# Designing a minibinder against a Burkholderia DUF469 protein

The target is a DUF469 domain-containing protein from Burkholderia.

Target sequence: MRHPGRPRMSRRHPPPPFHPTFFASPHTMSQGHNRRQRKKLHIGEFQELAFNATAHYRNEMTDLERGELIDAFIDFVEANGLLTVASADEGIGAYVISGAPRGTTTDADRELVRGWLAARPELTDVKVSEFTDAWYPEA

Starting binder: MLRIKSIEVELRRLPSGSIRVDVTIRYEDDEGDDFVLMIFMRVKSFEELEQRHAGLRSLLDPEKQALVDEAFAEVRERLQ

Modelled complex:
């Protein structure tokens, strides 16, 4: 009768990470979910991408001028089906996402925002970032 | 080190059902010079507010991240 040592129970699949997650990219998370779950979790085909845009003021600006510039920026972004949170201090910084239900930003959106900022005479040094995940950003 | 002098939050409900949020943070640096950081967004839920908070933090340096954290705490309190 010699049943060899049963294999040690290493950890099986996780006990909870009671803690939420210990991996993972959004694509990995999508593999164990049905469509409704992927939609609710914003993963897989429902992943939402965001990007950042920044620019500096070419010259000093008053609080009023900064506010008017930002209002114009938000209006432009929303007129094009996007949403943003924007900051204004020594320049403008913006985090941009899609405003469409189940939508995501695209390279066309990045170029649209870049073009608007570059066309503003009061701005210089325009930069637009690569995409990040809007719901599961890395560190 | 930046020191917050005031945080002003204005909220307006839009016809779309979104809330427009305008924040003005007045702060000073170690030399006593005054500065302003303004934040603008439109949100429909606390979930969106948290997404905006994380997104804005990701593009700012650590000193300004602290200002933004205080601002979003004030916004959360006002929206409750």
């Amino acid at each position: 009768m010699r049943h060899p040592g049963r294999p040690r129970m290493s950890r099986r699949h996780p006990p909870p990470p009671f803690h939420p997650t210990f991996f993972a990219s959004p694509h990995t998370m999508s593999q164990g979910h049905n469509r409704r779950q992927r939609k609710k979790l914003h993963i897989g085909e429902f992943q939402e991408l965001a990007f950042n845009a920044t620019a500096h003021y070419r010259n000093e600006m008053t609080d009023l001028e900064r506010g008017e510039l930002i209002d114009a920026f938000i209006d432009f972004v929303e007129a094009n089906g996007l949403l943003t949170v924007a900051s204004a201090d020594e320049g403008i910084g913006a985090y941009v996402i899609s405003g469409a239900p189940r939508g995501t930003t695209t390279d066309a959106d990045r170029e649209l925002v870049r073009g608007w900022l570059a066309a503003r005479p009061e701005l210089t040094d325009v930069k637009v970032s690569e995409f990040t995940d809007a719901w599961y950003p890395e560190a | 080190m930046l020191r917050i002098k005031s945080i002003e939050v204005e909220l307006r409900r839009l016809p779309s059902g979104s809330i427009r949020v305008d924040v003005t943070i007045r702060y000073e640096d170690d030399e006593g010079d005054d500065f302003v950081l303004m934040i603008f967004m439109r949100v429909k839920s606390f979930e969106e507010l948290e997404q905006r908070h994380a997104g804005l933090r990701s593009l700012l340096d650590p000193e300004k991240q602290a200002l933004v954290d205080e601002a979003f705490a004030e916004v959360r309190e006002r929206l409750q």

All structures here are computed, and the effect of each mutation is inferred from a predicted complex rather than measured.

## The binder's first helix and third strand

How would mutating the binder's glutamate 47 to aspartate change its interaction with the target? It likely wouldn't, according to the prediction. Glu47, in the first helix, rests against the target's Trp135. The shorter aspartate keeps the charge and that contact while also meeting the target's Pro15, so the extra length seems unnecessary. The starting design remains the reference, the best design so far.

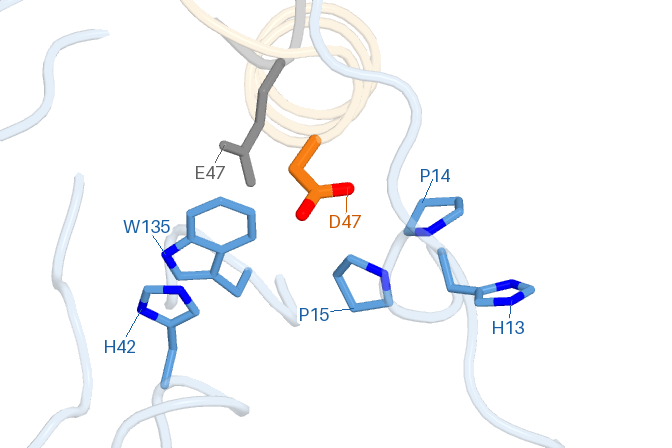
Glutamate 47 to aspartate near the target's Pro15, His42 and Trp135, with the old side chain gray, the new one orange and target residues blue. Dashes in these pictures mark polar contacts in a single prediction; the description keeps to bonds found in a majority of the models.

Does changing phenylalanine 40 to tryptophan push the binder's affinity up or down? Down, and by a long way in the model. Phe40, on the third strand, lies against the target's Ile70 and Ile74 and forms a backbone hydrogen bond with its Ala86. Tryptophan keeps all this and reaches the target's Ala88, but the binder's Met38 loses the target's Arg66 and Ala88. The larger ring may crowd a hydrophobic site that phenylalanine already fills. Phe40 stays.

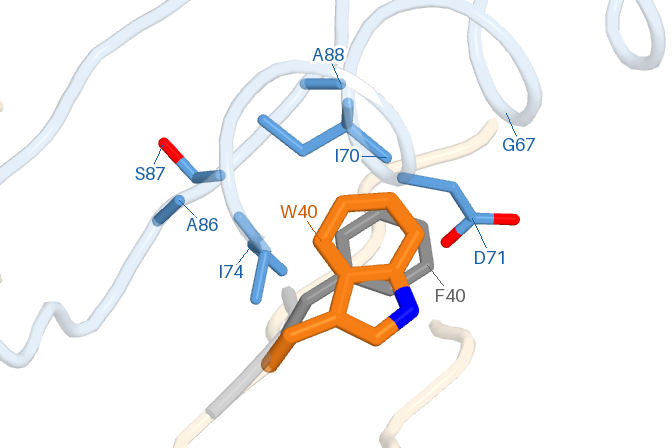
Phenylalanine 40 to tryptophan among the target's Ile70, Ile74, Ala86 and Ala88.

## Around the target's Asp89

What does mutating the binder's lysine 64 to tyrosine do to binding? It is predicted to erode it severely. From the second helix, Lys64 forms salt bridges with the target's Asp89 and Glu90, whereas the uncharged tyrosine finds no lasting partner. The binder shifts, and its Arg26 also loses a salt bridge to the target's Asp63. A positive charge facing this acidic loop probably helps hold the binder in position, and the lysine is retained.

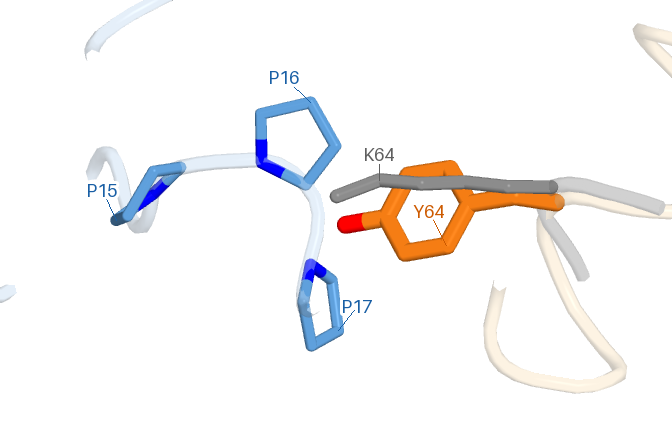
Lysine 64 to tyrosine, with the old binder laid onto the new pose and the target's Pro15, Pro16 and Pro17 drawn.

Is changing both leucine 37 to phenylalanine and glutamate 50 to aspartate in the binder likely to hurt the interaction? No, the prediction is that it helps. On the third strand, Leu37 touches only the target's Asp89, while the broader phenylalanine covers Ser87 as well. Position 50, in the first helix, has no steady contact with either side chain. The ring's extra coverage is a plausible explanation, but neither mutation is tested alone. This variant becomes the reference, carrying both.

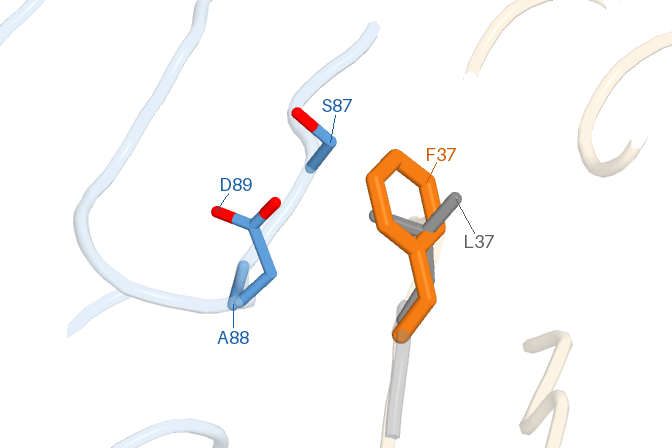
Leucine 37 to phenylalanine beside the target's Ser87, Ala88 and Asp89.

Would you agree that mutating leucine 60 to lysine makes a better binder than the reference? The model does: it predicts tighter binding. Leu60 sits in the loop between the binder's helices without a stable hold on the target. Lysine hydrogen-bonds to the target's Ser87 and forms a salt bridge with Asp89, while the binder's Leu56 gains contact with that same serine. A long, positive side chain appears well matched to this polar, acidic patch. Lys60 joins the reference.

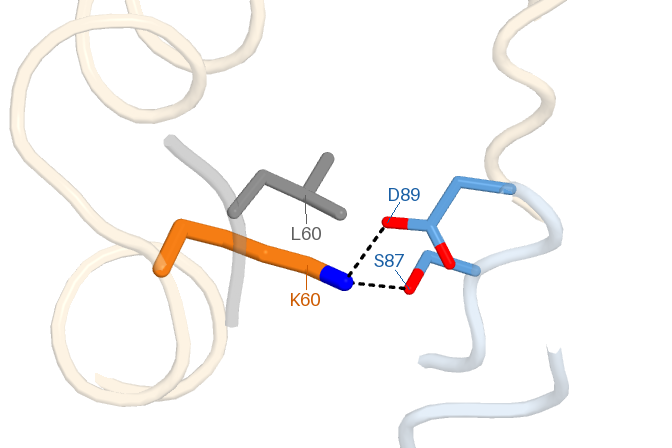
Leucine 60 to lysine with the target's Ser87 and Asp89.

## The binder's two helices

Does binding rise when the binder's leucine 56 is changed to glutamine? No, it is predicted to fall. Leu56, in the first helix, lies over the target's Val85 and Ser87. Glutamine keeps only the valine, the binder moves, and its Phe37 comes away from the target's Asp89. New hydrogen bonds from the binder's Gln51 do not make up the difference. A polar amide is probably a poor cover for this partly hydrophobic surface, so leucine is kept.

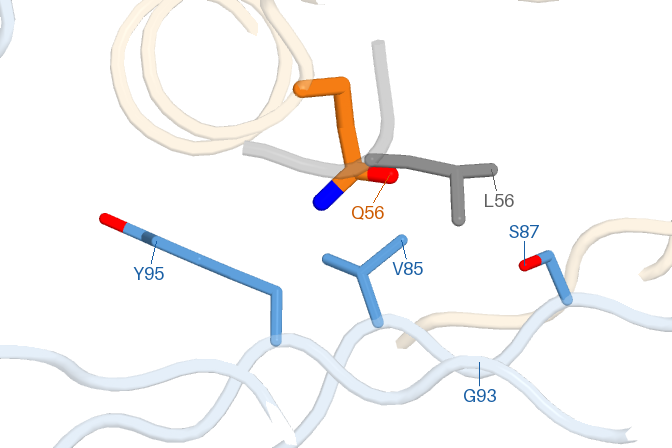
Leucine 56 to glutamine near the target's Val85, Ser87, Gly93 and Tyr95.

How would the interaction respond to two mutations in the binder's second helix, phenylalanine 72 to methionine and leucine 79 to isoleucine? It is expected to weaken. Phe72 grazes the target's Val85 and Leu79 rests on its Met9, and neither replacement holds a contact. The binder's Val43 and Phe46 also lose Met9, and its Leu56 loses the target's Ser87. Altered packing within the binder could be responsible, but the two mutations cannot be separated. Both are dropped.

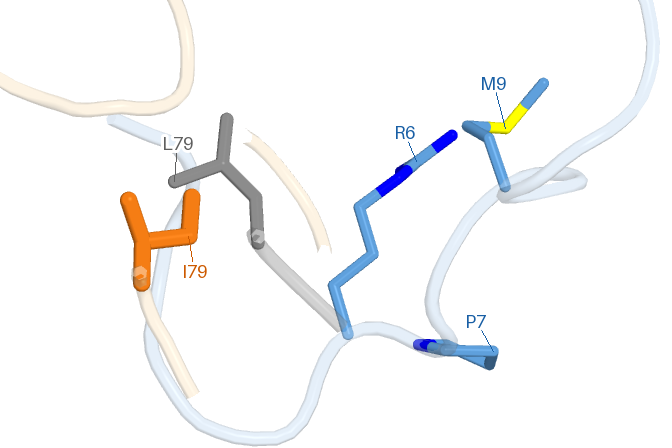
Leucine 79 to isoleucine near the target's Arg6, Pro7 and Met9.

Which way does mutating the binder's glycine 55 to asparagine move affinity? Sharply down, in the prediction. Gly55, in the first helix, just brushes the target's Asn52 and Tyr95. Asparagine presses against the tyrosine, while the binder's Glu47 loses the target's Trp135. Having no side chain may be what lets the helix sit close here, in which case the new contact is really an obstruction. The reference keeps its glycine.

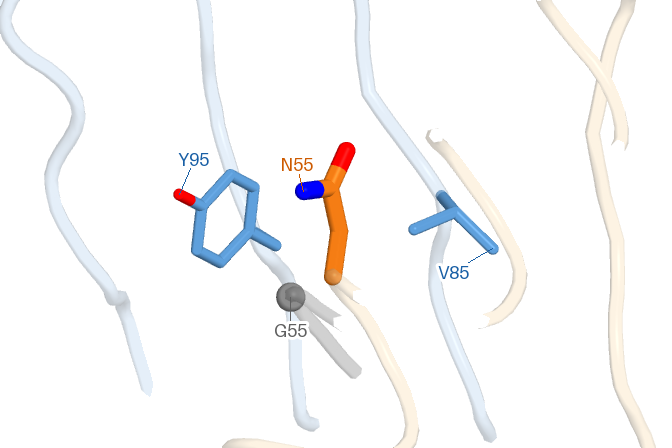
Glycine 55 to asparagine beside the target's Val85 and Tyr95.

What happens to binding if the binder's leucine 56 becomes methionine? Predicted binding stays about as it is. Methionine preserves leucine's contacts with the target's Val85 and Ser87 and adds Ala86. Unlike glutamine, it is nonpolar, which may explain why it substitutes comfortably. With no clear gain, the reference is unchanged.

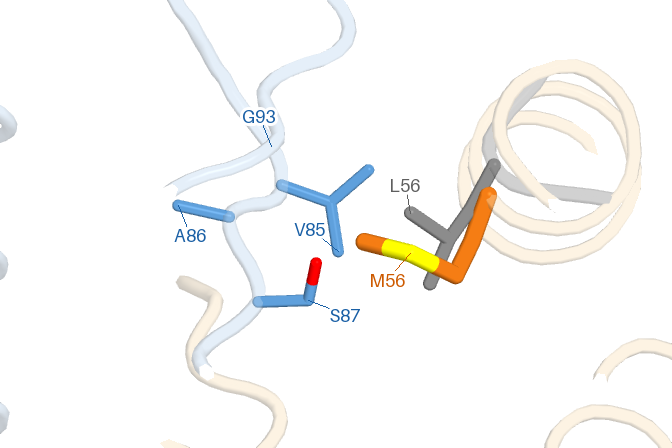
Leucine 56 to methionine over the target's Val85, Ala86 and Ser87.

Is mutating the binder's leucine 56 to arginine likely to harm the interaction? Yes, the model suggests it does great harm. Arginine still touches the target's Val85, reaches Tyr95 and hydrogen-bonds to Ser87. However, the binder is displaced, and its Leu59 leaves the target's Asn52. The long, charged side chain finds no acidic partner and probably fits poorly where leucine lies snugly. It is not adopted.

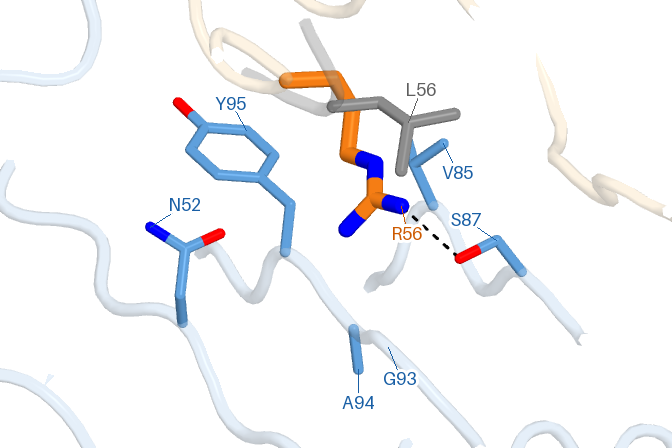
Leucine 56 to arginine among the target's Asn52, Val85, Ser87 and Tyr95.

Is it fair to say that changing glutamate 47 to methionine gives a better binder? No, the two are predicted to be about equal. In the current reference, Glu47 touches the target's Pro15 and Trp135, and methionine keeps only the tryptophan. Since both a shorter acid and a neutral chain are tolerated, this position seems undemanding about length and charge. Glu47 remains.

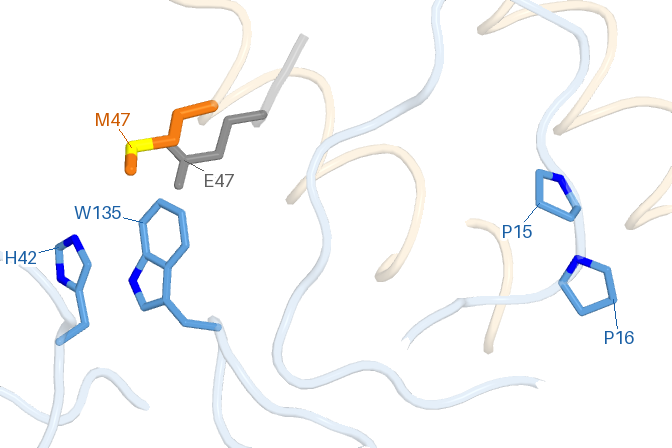
Glutamate 47 to methionine near the target's Pro15, His42 and Trp135.

## Beside the target's N-terminal stretch

Does binding increase with the binder's glutamate 77 mutated to valine? No, it stays flat in the model. Glu77, in the second helix, only skims the target's Arg6, and valine has no steady contact. The opposite charges apparently contribute little at this distance. The binder's Val43, Phe46 and Leu79 also lose the target's Met9 at no evident cost, and the reference stands.

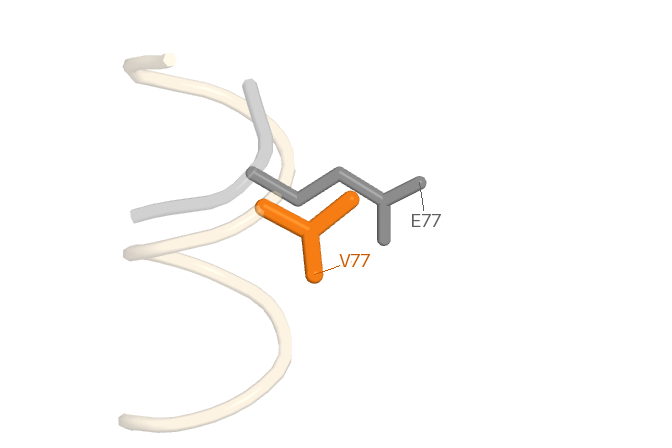
Glutamate 77 to valine, with no target residue close enough to be drawn.

How would changing the binder's serine 45 to threonine affect the interaction? Probably very little, the prediction says. Ser45, in the loop before the first helix, lightly touches the target's Met9 and Arg12, and threonine just reaches Met9. It keeps the hydroxyl and adds a methyl group that seems to find little to pack against. Serine is retained.

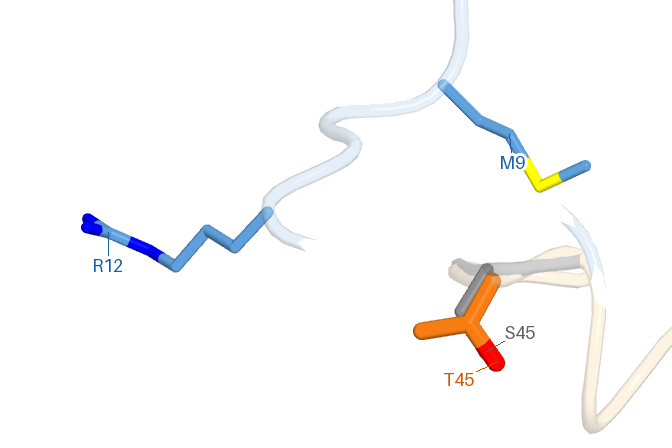
Serine 45 to threonine near the target's Met9 and Arg12.

Does mutating the binder's arginine 12 to serine raise or lower affinity? Neither, it seems from the model. This first-strand arginine makes only glancing contact with the target's Pro7, and serine makes none that lasts. Removing a large, charged side chain plausibly matters little when it has no real partner on the target. The mutation is not carried forward.

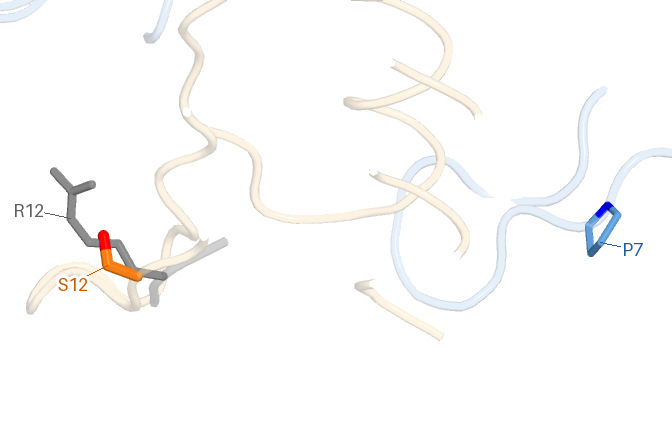
Arginine 12 to serine near the target's Pro7.

What does changing the binder's leucine 79 to phenylalanine do to binding? It leaves predicted binding much the same. The ring gives up leucine's contact with the target's Met9, and the binder's Val43 and Phe46 lose Met9 too. These contacts again look dispensable, so their loss alone is unlikely to explain the earlier result at positions 72 and 79. Leu79 stays.

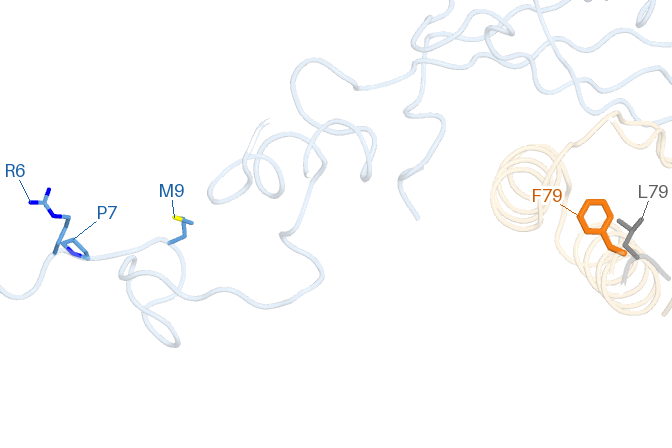
Leucine 79 to phenylalanine beside the target's Arg6, Pro7 and Met9.

## Along the target's strands

Would mutating both phenylalanine 37 to tyrosine and lysine 44 to methionine in the binder hurt the interaction? Yes, and badly, according to the prediction. Tyrosine lies on the target's Ser87 and Asp89 just as phenylalanine does, and loop position 44 grazes the target's Met9 either way. The contacts do not explain the drop, which could come from the added hydroxyl, the lost charge or both. Neither mutation is kept.

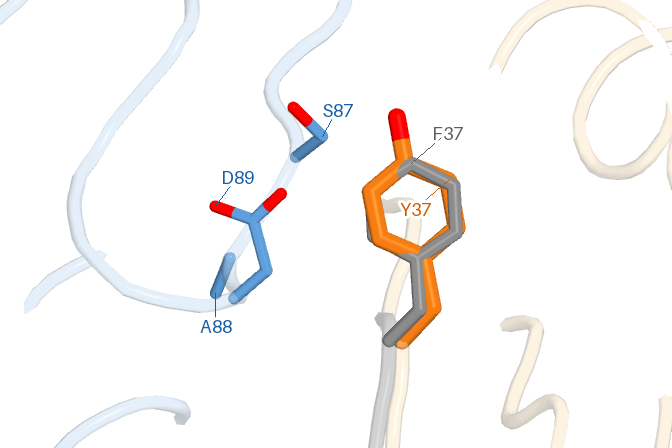
Phenylalanine 37 to tyrosine beside the target's Ser87, Ala88 and Asp89.

Would you expect a better binder from changing leucine 11 to tyrosine together with leucine 56 to tyrosine? The model predicts a far worse one. On the first strand, position 11 loses its faint contact with the target's Pro7. Tyr56 touches the target's Val85 and Tyr95 and hydrogen-bonds to Ser87, but the binder shifts and its Met38 loses the target's Arg66 and Ala88. The resemblance to arginine at 56 suggests a poor fit there, although Tyr11 may contribute. Both leucines remain.

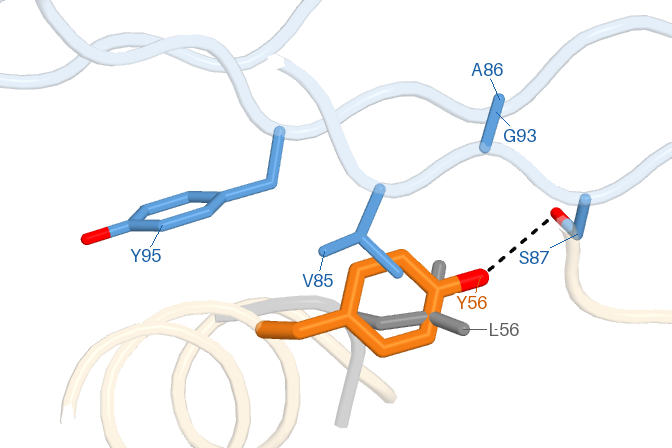
Leucine 56 to tyrosine among the target's Val85, Ser87, Gly93 and Tyr95.

Does binding rise after the binder's leucine 59 is mutated to valine? No, it is predicted to hold level. At the end of the first helix, Leu59 touches the target's Asn52, Gly93 and Ala94. The shorter valine loses Ala94, while the binder's Ser58 gains a hydrogen bond to the target's Asn52. These small changes may offset each other, and the reference is unaltered.

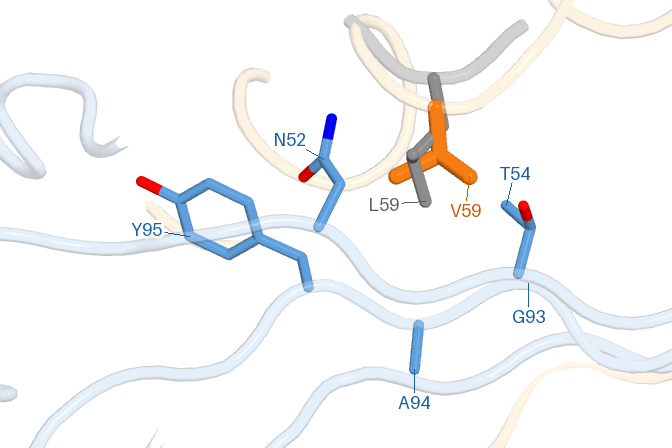
Leucine 59 to valine near the target's Asn52, Gly93, Ala94 and Tyr95.

How would mutating the binder's leucine 59 to methionine change the interaction? It is predicted to strengthen it. Methionine keeps the target's Asn52, Gly93 and Ala94 and extends to Tyr95. Along the same helix, the binder's Ala54 and Ser58 meet the target's Pro137, and its Gln51 hydrogen-bonds to the backbone of the target's Ala134. The flexible, unbranched chain may let the helix settle better than either leucine or valine does. Met59 enters the reference.

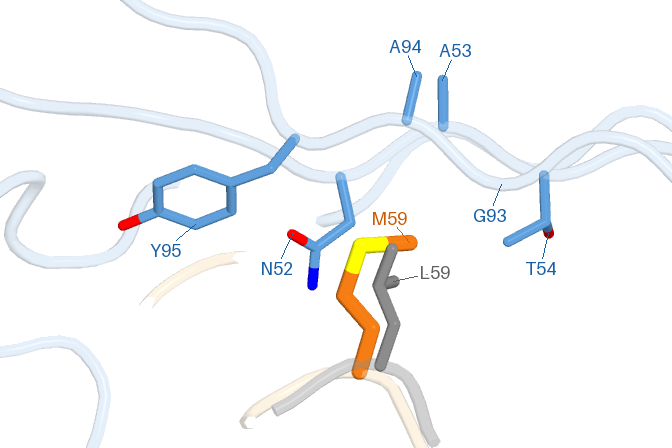
Leucine 59 to methionine against the target's Asn52, Gly93, Ala94 and Tyr95.

## What the target asks of a binder

This variant is the best design overall, predicted to bind far better than the start, with a confidently modelled interface. It carries four mutations: leucine 37 to phenylalanine, glutamate 50 to aspartate, leucine 59 to methionine and leucine 60 to lysine.

Final binder: MLRIKSIEVELRRLPSGSIRVDVTIRYEDDEGDDFVFMIFMRVKSFEELDQRHAGLRSMKDPEKQALVDEAFAEVRERLQ

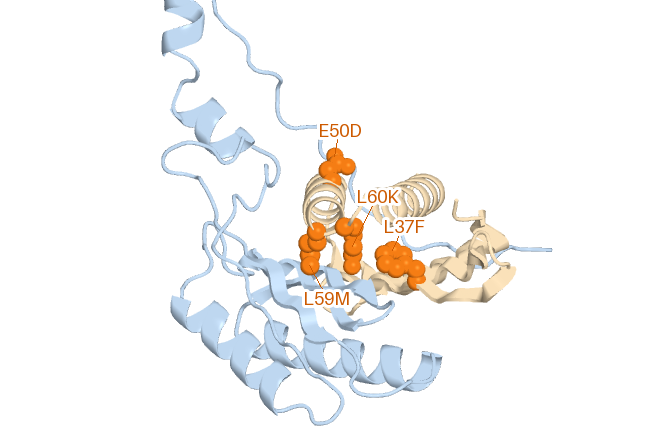
The whole final complex, with the target pale blue, the binder pale orange and the side chains that differ from the start as orange spheres.

The predictions favor a binder strand that pairs with the target's, through backbone hydrogen bonds from the binder's Met38 and Phe40 to the target's Ala88 and Ala86. Phenylalanine suits position 40 better than tryptophan. It also serves at 37, though that position was only changed alongside others.

They also favor positive side chains facing the target's acidic residues, especially the binder's Lys60 and Lys64 at the Asp89 and Glu90 loop. The binder's Arg20, Arg26 and Arg42 form further salt bridges, but were never varied.

On the binder's first helix, the predicted preference is for glycine at 55, a medium-sized nonpolar residue such as leucine or methionine at 56, and methionine at 59. Positions 12, 45, 47 and 77 tolerate the substitutions tried, and contacts with the target's Met9 appear to matter little. The changes to avoid, by these predictions, are added bulk at 40 or 55, polar or charged side chains at 56, and replacing the positive charge at 64 with a neutral ring.